# Mutating a nanobody against a bacterial CBS domain-containing protein

The target is a bacterial CBS domain-containing protein: MEPIRTVDAIMTRQVVTVGMDDTLNTVNAIFHAVKFHHLLVVNEENLLVGVVSDRDVLKAISPYVGTLSETIRDQATLAKRVHQIMSRRLIVVGKDTPIHKAAQLLLDHQVSCLPVTTPELAIEGILTWKDLVKYFVSRNSTVEQSSGQEVQVGDRASSYSGTHQGTNTCSESHG

The starting nanobody, numbered sequentially along its chain: EVQLVESGGGLVQAGGSLRLSCVASGITISDDALAWYRQPPGNERDWVATIAGEITQYADSVKGRFTVSRDNAKNTLYLQMNSLEPEDTATYYCWDLVNSIWGQGTLVTVSS

The predicted pose of the binder on its target:
């Protein structure tokens, strides 16, 4: 009997977080250094309390920051704290959530990733569309054995295994 | 001045129901991750329930009997407790995870 696979089996474990009291200066610097567009926000007990996007930061800081026109007032916008702008509406799953249920939540809520947490909201990982695609591609190899259909993804997939670098985002669903 | 105030505790017979309220003043708790904890007499605080966004989570010992909810217009967190058992006897605390503040607690006593 084939066991039902859960989020734990496929999730990305290395997650980048920021604190509620971090400044937007710090968060902006993180977004410039990484390729993902959302950060998970934790409280002092390291529990998930929010999500912040690079767009949230851009809306909150002056567009003149880092330009020749920058004033002291523009610089002060970087002193705002993450909790002042973060989204508090969370869609999360647990590590024991069946993969198909987690995939349905991504579709139903139109989000590109889900934080994976304990019931107390301690972060255990993140589940992205990329994680799901990798999983479904691996299951599709059983169908290829039976049908003989060849999908060219195999040429690229040989190079991609194990590339989890903590660069996952909740908005990586671009065209 | 920032505070959370629990109410609705009291003495109830086993099998009974209570609804606890936690009203915030001096802050807005709308959309915050919020939790209920309880401290049985002589014991540590135990997690009971969490509400964050549209999700709710419950300790196994209360799942199916307790329901956490909130009313953002009233700045209030609720805990509906049904089918109460003597083991549910505790002081119940609300906690705003975002602002890191606890209420003063409300005592629930369940008699056999």

Every structure and effect described here comes from computational prediction, not from measurement.

1. Owing to A33L/L97E/S100N, the complex is predicted to weaken sharply, and no reliable binding pose emerges. In the starting design, the binder's Leu97 in CDR3 rests against the target's Leu47 and hydrogen bonds to Asn43 through the backbone, while Ala33 and Ser100 only graze the target. Putting charged glutamate against a leucine is a plausible cost, but the three mutations cannot be judged separately. The starting design remains the template, the best design so far, on which the next candidate is built.

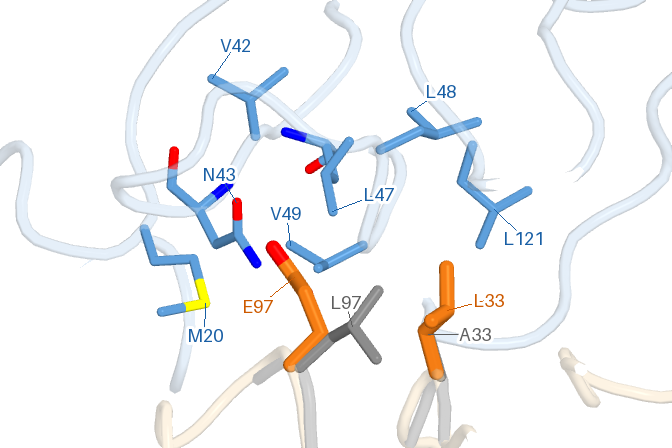
L97E and A33L laid onto the template's pose near target Asn43, Leu47, Leu48 and Leu121, with old side chains in gray, new ones in orange and target residues in blue. These views use one predicted model apiece and draw its polar contacts as dashes; the text follows the consensus of the predictions, so the two can differ.

2. G53Y yields a binder that is predicted to grip the target more firmly than the template does. Gly53 in CDR2 has no side chain and only brushes the target's loop from Arg88 to Leu90. Tyrosine lies against the target's Arg89 and Ile91 and hydrogen bonds to Arg89. Its ring probably covers surface that was going unused, outweighing a lost contact between binder Val98 and target Met86. This candidate becomes the template.

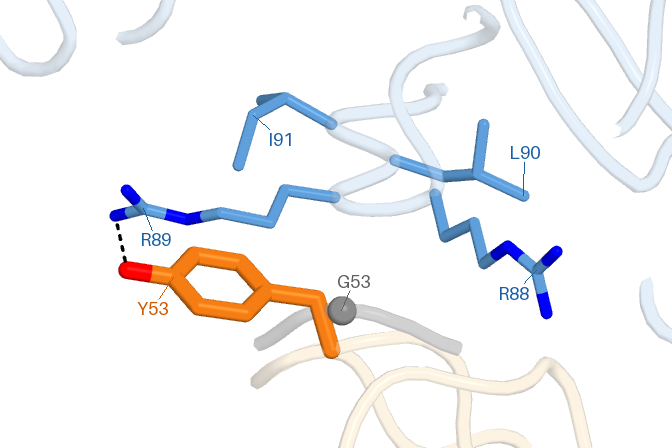
G53Y beside target Arg88, Arg89, Leu90 and Ile91.

3. If the binder undergoes E54W, its complex with the target is expected to form more readily. Glu54 in CDR2 hardly reaches the target's His109. Tryptophan spreads across the target's Ile91 and the helix residues Leu105 and His109, and its backbone hydrogen bonds to that of Leu90. A broad ring likely suits this largely nonpolar patch better than a carboxylate does. Nearby, binder Tyr53 loses its hydrogen bond to target Arg89, while binder Asp31 gains a salt bridge to that arginine. The template now carries G53Y/E54W.

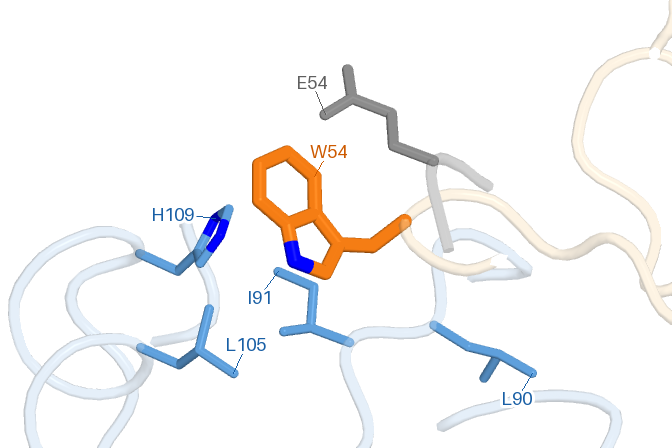
E54W with target Leu90, Ile91, Leu105 and His109.

4. For D31G/Y53F/N99Q, the predicted outcome is a large loss of affinity, with no dependable pose. Glycine at binder position 31 in CDR1 removes the charge that pairs with target Arg89, and phenylalanine strips the hydroxyl from Tyr53, which lies against the same arginine. Binder Asn99 has only a marginal contact with target Arg88. Disturbing the partners of Arg89 could explain the loss, though no one mutation can be blamed. The template stays.

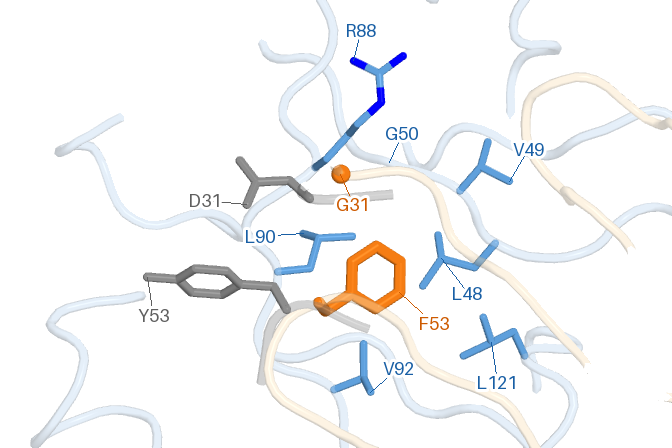
Y53F and D31G, with target Val49, Arg88, Leu90 and Val92 among the residues drawn.

5. The change is Y53S, and the binder's modelled hold on the target becomes much looser. The prediction no longer settles on a pose. Serine keeps a hydroxyl but lacks the ring that rests on the target's Arg89 and Ile91, which suggests that a hydroxyl alone cannot stand in for tyrosine. Size is not the whole story, since the starting design docks with glycine here. Tyr53 is kept.

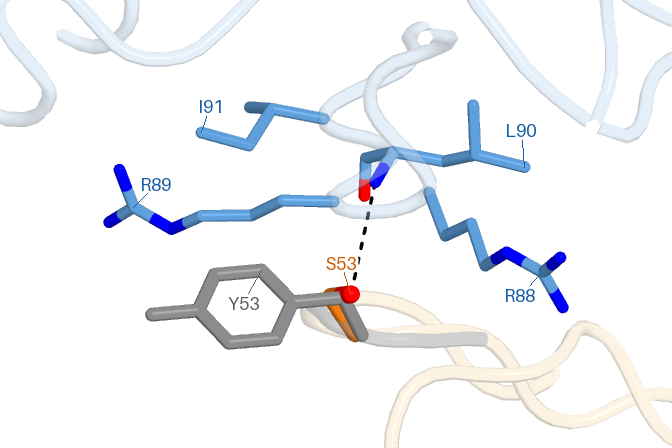
Y53S next to the target's Arg88 to Ile91 stretch.

6. Owing to Y53F alone, the complex is predicted to weaken. Phenylalanine still lies against target Arg89 but loses Ile91, and binder Ile55 slips off target Val92. The template's Tyr53 shows no hydrogen bond to the target, so a broken bond is not the obvious cause. The hydroxyl may instead help seat the ring, and with it the neighboring part of CDR2. The template is unchanged.

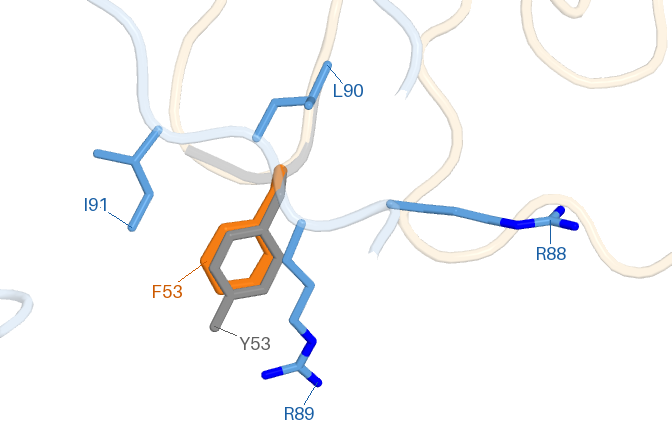
Y53F with target Arg88, Arg89, Leu90 and Ile91.

7. T50I/Y53F/W95F yields a binder expected to grip far less firmly than the template, and it has no trustworthy pose. Binder Thr50 in CDR2 touches target Leu121 and hydrogen bonds to the backbone of Pro119, a bond that isoleucine's side chain cannot make. Binder Trp95 in CDR3 covers target Glu45 and Leu47, where phenylalanine offers a smaller ring. Y53F is already unfavorable alone, and the other two may add to its cost. None is carried forward.

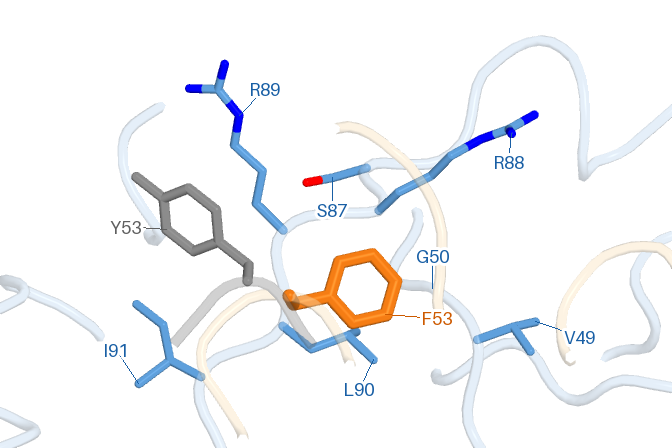
Y53F laid onto the template's pose near the target's Ser87 to Ile91 stretch.

8. If the binder undergoes L97I, the complex is predicted to form much less readily. Isoleucine keeps both the backbone hydrogen bond to target Asn43 and the contact with Leu47, so the contacts do not explain the drop. One possibility is that isoleucine, which branches closer to the backbone than leucine does, fits the shape of CDR3 poorly. Leu97 stays in the template.

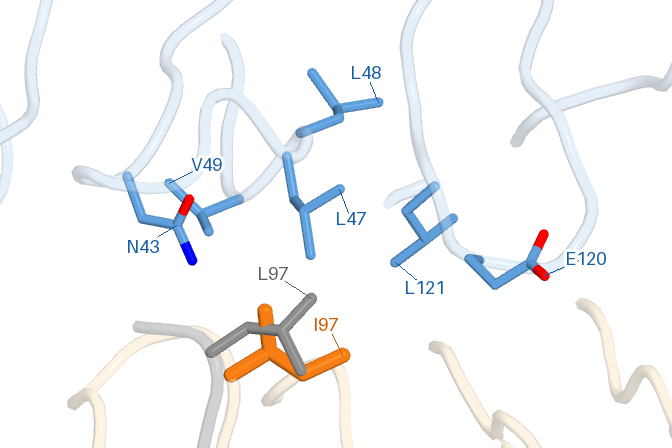
L97I among target Asn43, Leu47, Leu48 and Val49.

9. For D31T/D32Q/Y53F, the prediction is a steep loss of affinity, without a credible pose. In the template, the binder's Asp31 and Asp32 form salt bridges with the target's Arg89 and Arg88, respectively. Threonine and glutamine are polar but neutral, so they cannot supply that charge pairing. The result fits a need for acidic side chains in CDR1, although Y53F clouds the comparison. The template stands.

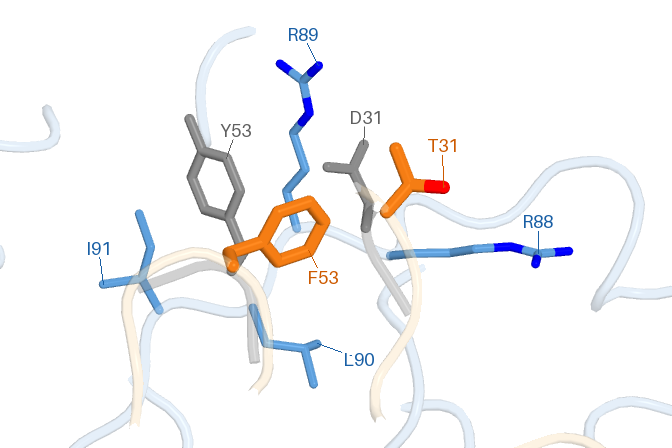
Y53F and D31T laid onto the template's pose beside target Arg88, Arg89, Leu90 and Ile91.

10. With the change T50W/Q57M/V98Y, the computed hold on the target is far looser, and the binder's placement becomes uncertain. In the template, Thr50 and Gln57 meet the target's loop around Pro119, while Val98 in CDR3 sits against the target's Val49 and Arg88. Methionine gives up the amide of glutamine, and large rings replace the two compact side chains. Crowding is a reasonable guess, but its source cannot be pinned down. All three mutations are dropped.

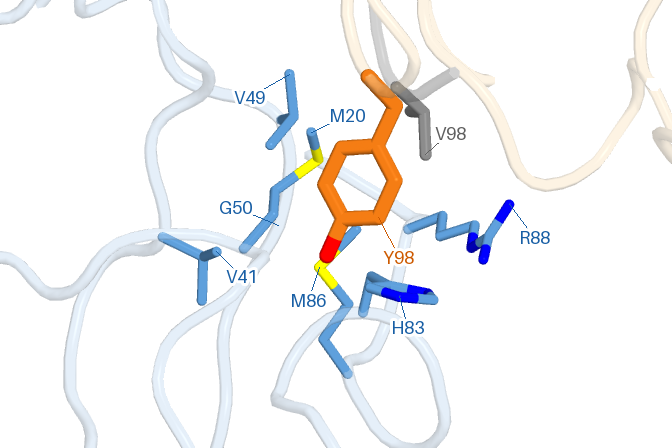
V98Y laid onto the template's pose near target Met20, Val49, Met86 and Arg88.

11. Owing to V98I, the modelled complex weakens greatly, again leaving no reliable pose. Isoleucine is just one carbon larger than the valine that touches the target's Val49 and Arg88, and it is similarly nonpolar. So large an effect from so small an addition suggests that this site has little spare room, which would also fit the previous result with tyrosine. The template keeps Val98.

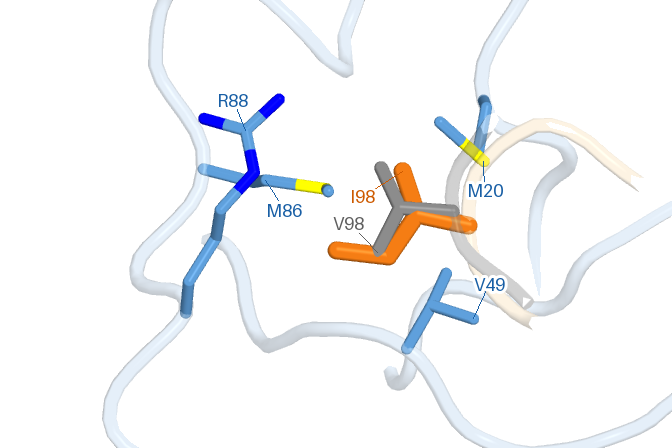
V98I with target Met20, Val49, Met86 and Arg88.

12. T28D/Q57N/V98A yields a binder predicted to grip more firmly than the template. Binder Asn57, shorter than glutamine, stays against target Pro119 and adds a hydrogen bond to its backbone, while binder Thr50 loses its own bond to that backbone. Ala98 keeps the contact with target Val49 and lets go of Arg88, perhaps easing a tight fit. Position 28 in CDR1 makes no lasting contact as either threonine or aspartate. The gain belongs to the three together, and all join the template.

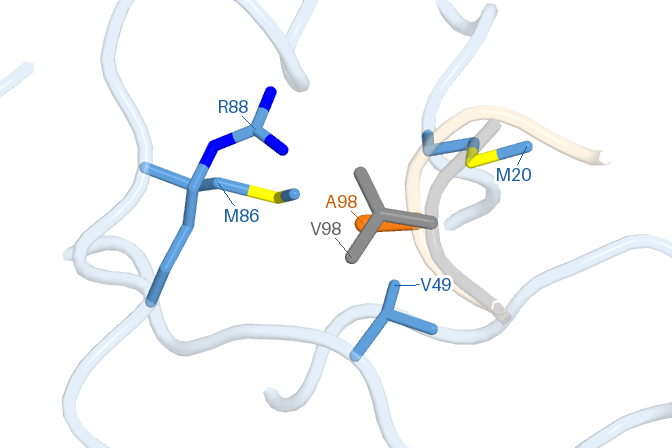
V98A with target Met20, Val49, Met86 and Arg88.

13. If this new template undergoes Y53S, the complex is expected to form less readily. This time a pose is retained, with serine hydrogen bonding to the backbone of target Leu90. However, the ring's contacts with Arg89 and Ile91 disappear, and binder Asp31 loses its contact and salt bridge with Arg89. Tyrosine may therefore help hold that arginine where the aspartate can reach it. Tyr53 remains.

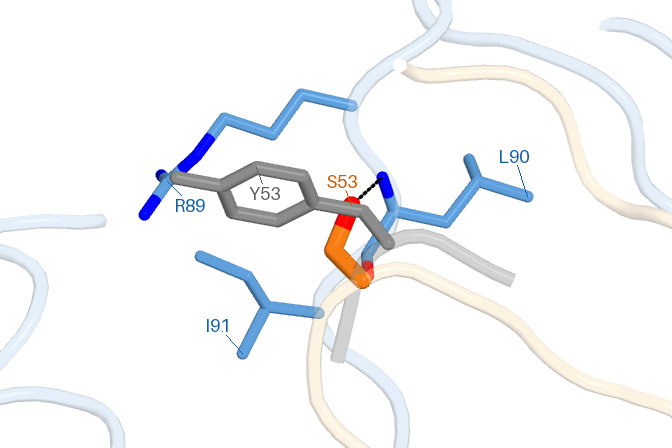
Y53S beside target Arg89, Leu90 and Ile91.

14. For Y53K, the predicted outcome is a large loss of affinity, and no convincing pose is found. Lysine replaces the flat ring lying on the target's Arg89 and Ile91 with a flexible, positively charged chain. Repulsion from the arginine probably adds to the cost of losing the ring. The template does not change.

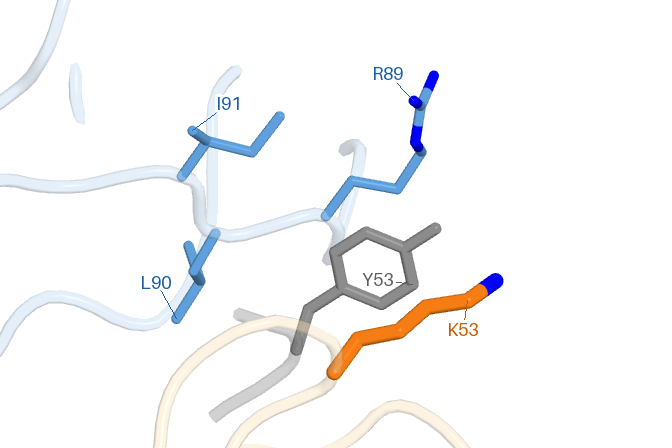
Y53K beside target Arg89, Leu90 and Ile91.

15. The change is T50I/W54Y/L97W, and the predicted hold is much looser, with the pose left unresolved. Binder Thr50 now simply rests on target Leu121, where isoleucine would add bulk. Tyrosine at 54 offers less ring surface than tryptophan to the target's Ile91, Leu105 and His109, and tryptophan at 97 brings a much larger group to the site by Asn43 and Leu47. Any of these could contribute, and none is kept.

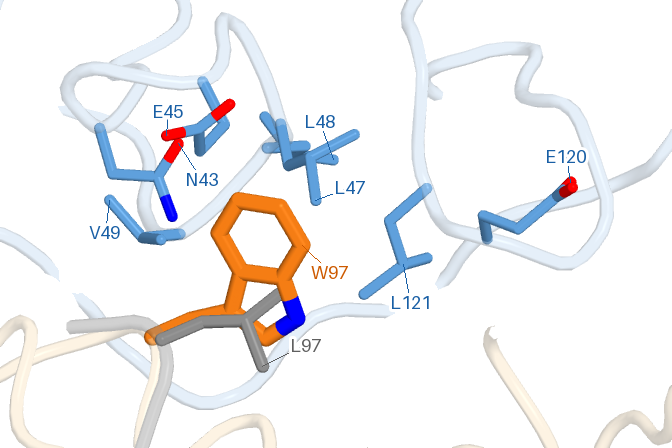
L97W laid onto the template's pose near target Asn43, Glu45, Leu47 and Leu121.

16. Owing to L97I, the complex is predicted to weaken on this template too, though less severely than in candidate 8. Once more the backbone hydrogen bond to target Asn43 and the contact with Leu47 survive, leaving the loss unexplained by contacts. Seeing it in two backgrounds supports a preference for the particular shape of leucine. The template is retained.

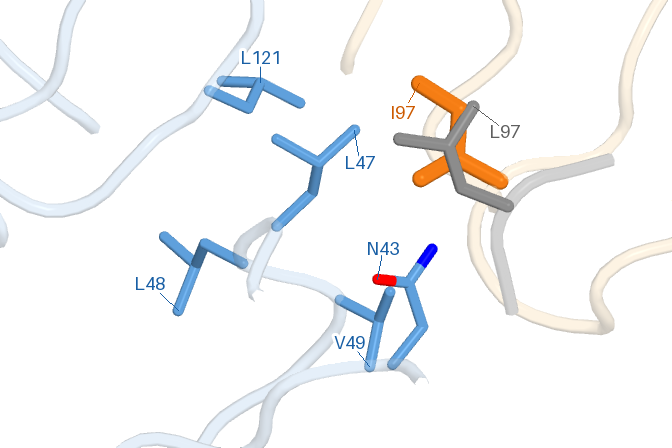
L97I among target Asn43, Leu47, Leu48, Val49 and Leu121.

The best design overall is candidate 12, which carries T28D/G53Y/E54W/Q57N/V98A. It has a confidently modelled interface and is predicted to bind far better than the starting nanobody.

Its sequence is: EVQLVESGGGLVQAGGSLRLSCVASGIDISDDALAWYRQPPGNERDWVATIAYWITNYADSVKGRFTVSRDNAKNTLYLQMNSLEPEDTATYYCWDLANSIWGQGTLVTVSS

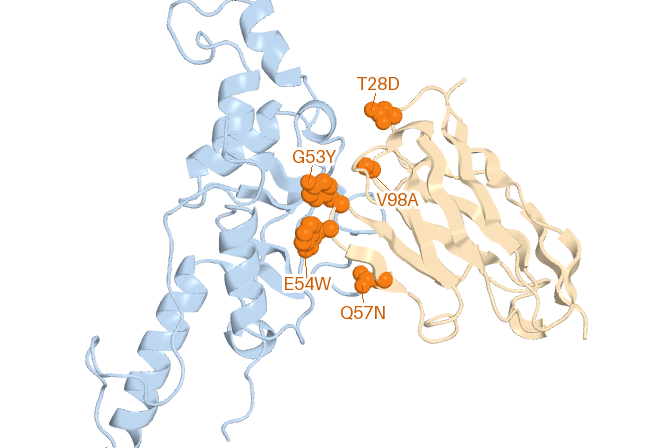
The whole final complex, with the target in pale blue, the binder in pale orange and side chains that differ from the start as orange spheres.

Against this target, the predictions most clearly favor aromatic side chains in the binder's CDR2: Tyr53 against the target's Arg89 and Ile91, and Trp54 across Ile91, Leu105 and His109. Each improves predicted binding on its own. In CDR1, the modelled interface pairs acidic Asp31 and Asp32 with the target's Arg89 and Arg88, although these aspartates are only ever replaced alongside other mutations.

In CDR3, the predictions favor leucine at 97 beside the target's Asn43 and Leu47, and a small nonpolar residue at 98 against Val49. Binder Trp95 covers the target's Glu45 and Leu47, and Ile55 meets Val92. The target's Pro119 to Leu121 loop is held by the binder's framework Trp47, compact Thr50 and the short amide of Asn57. Support for Asn57 and Ala98 comes only as a package with Asp28.

The predictions argue against serine, lysine or even phenylalanine at 53, and against isoleucine at 97 or 98. More tentatively, they discourage neutralizing the CDR1 aspartates, charging position 97 or adding bulk at 50, 97 and 98. They favor large rings where CDR2 has uncovered target surface within reach, and restraint in CDR3, where even a near-identical side chain can cost predicted affinity.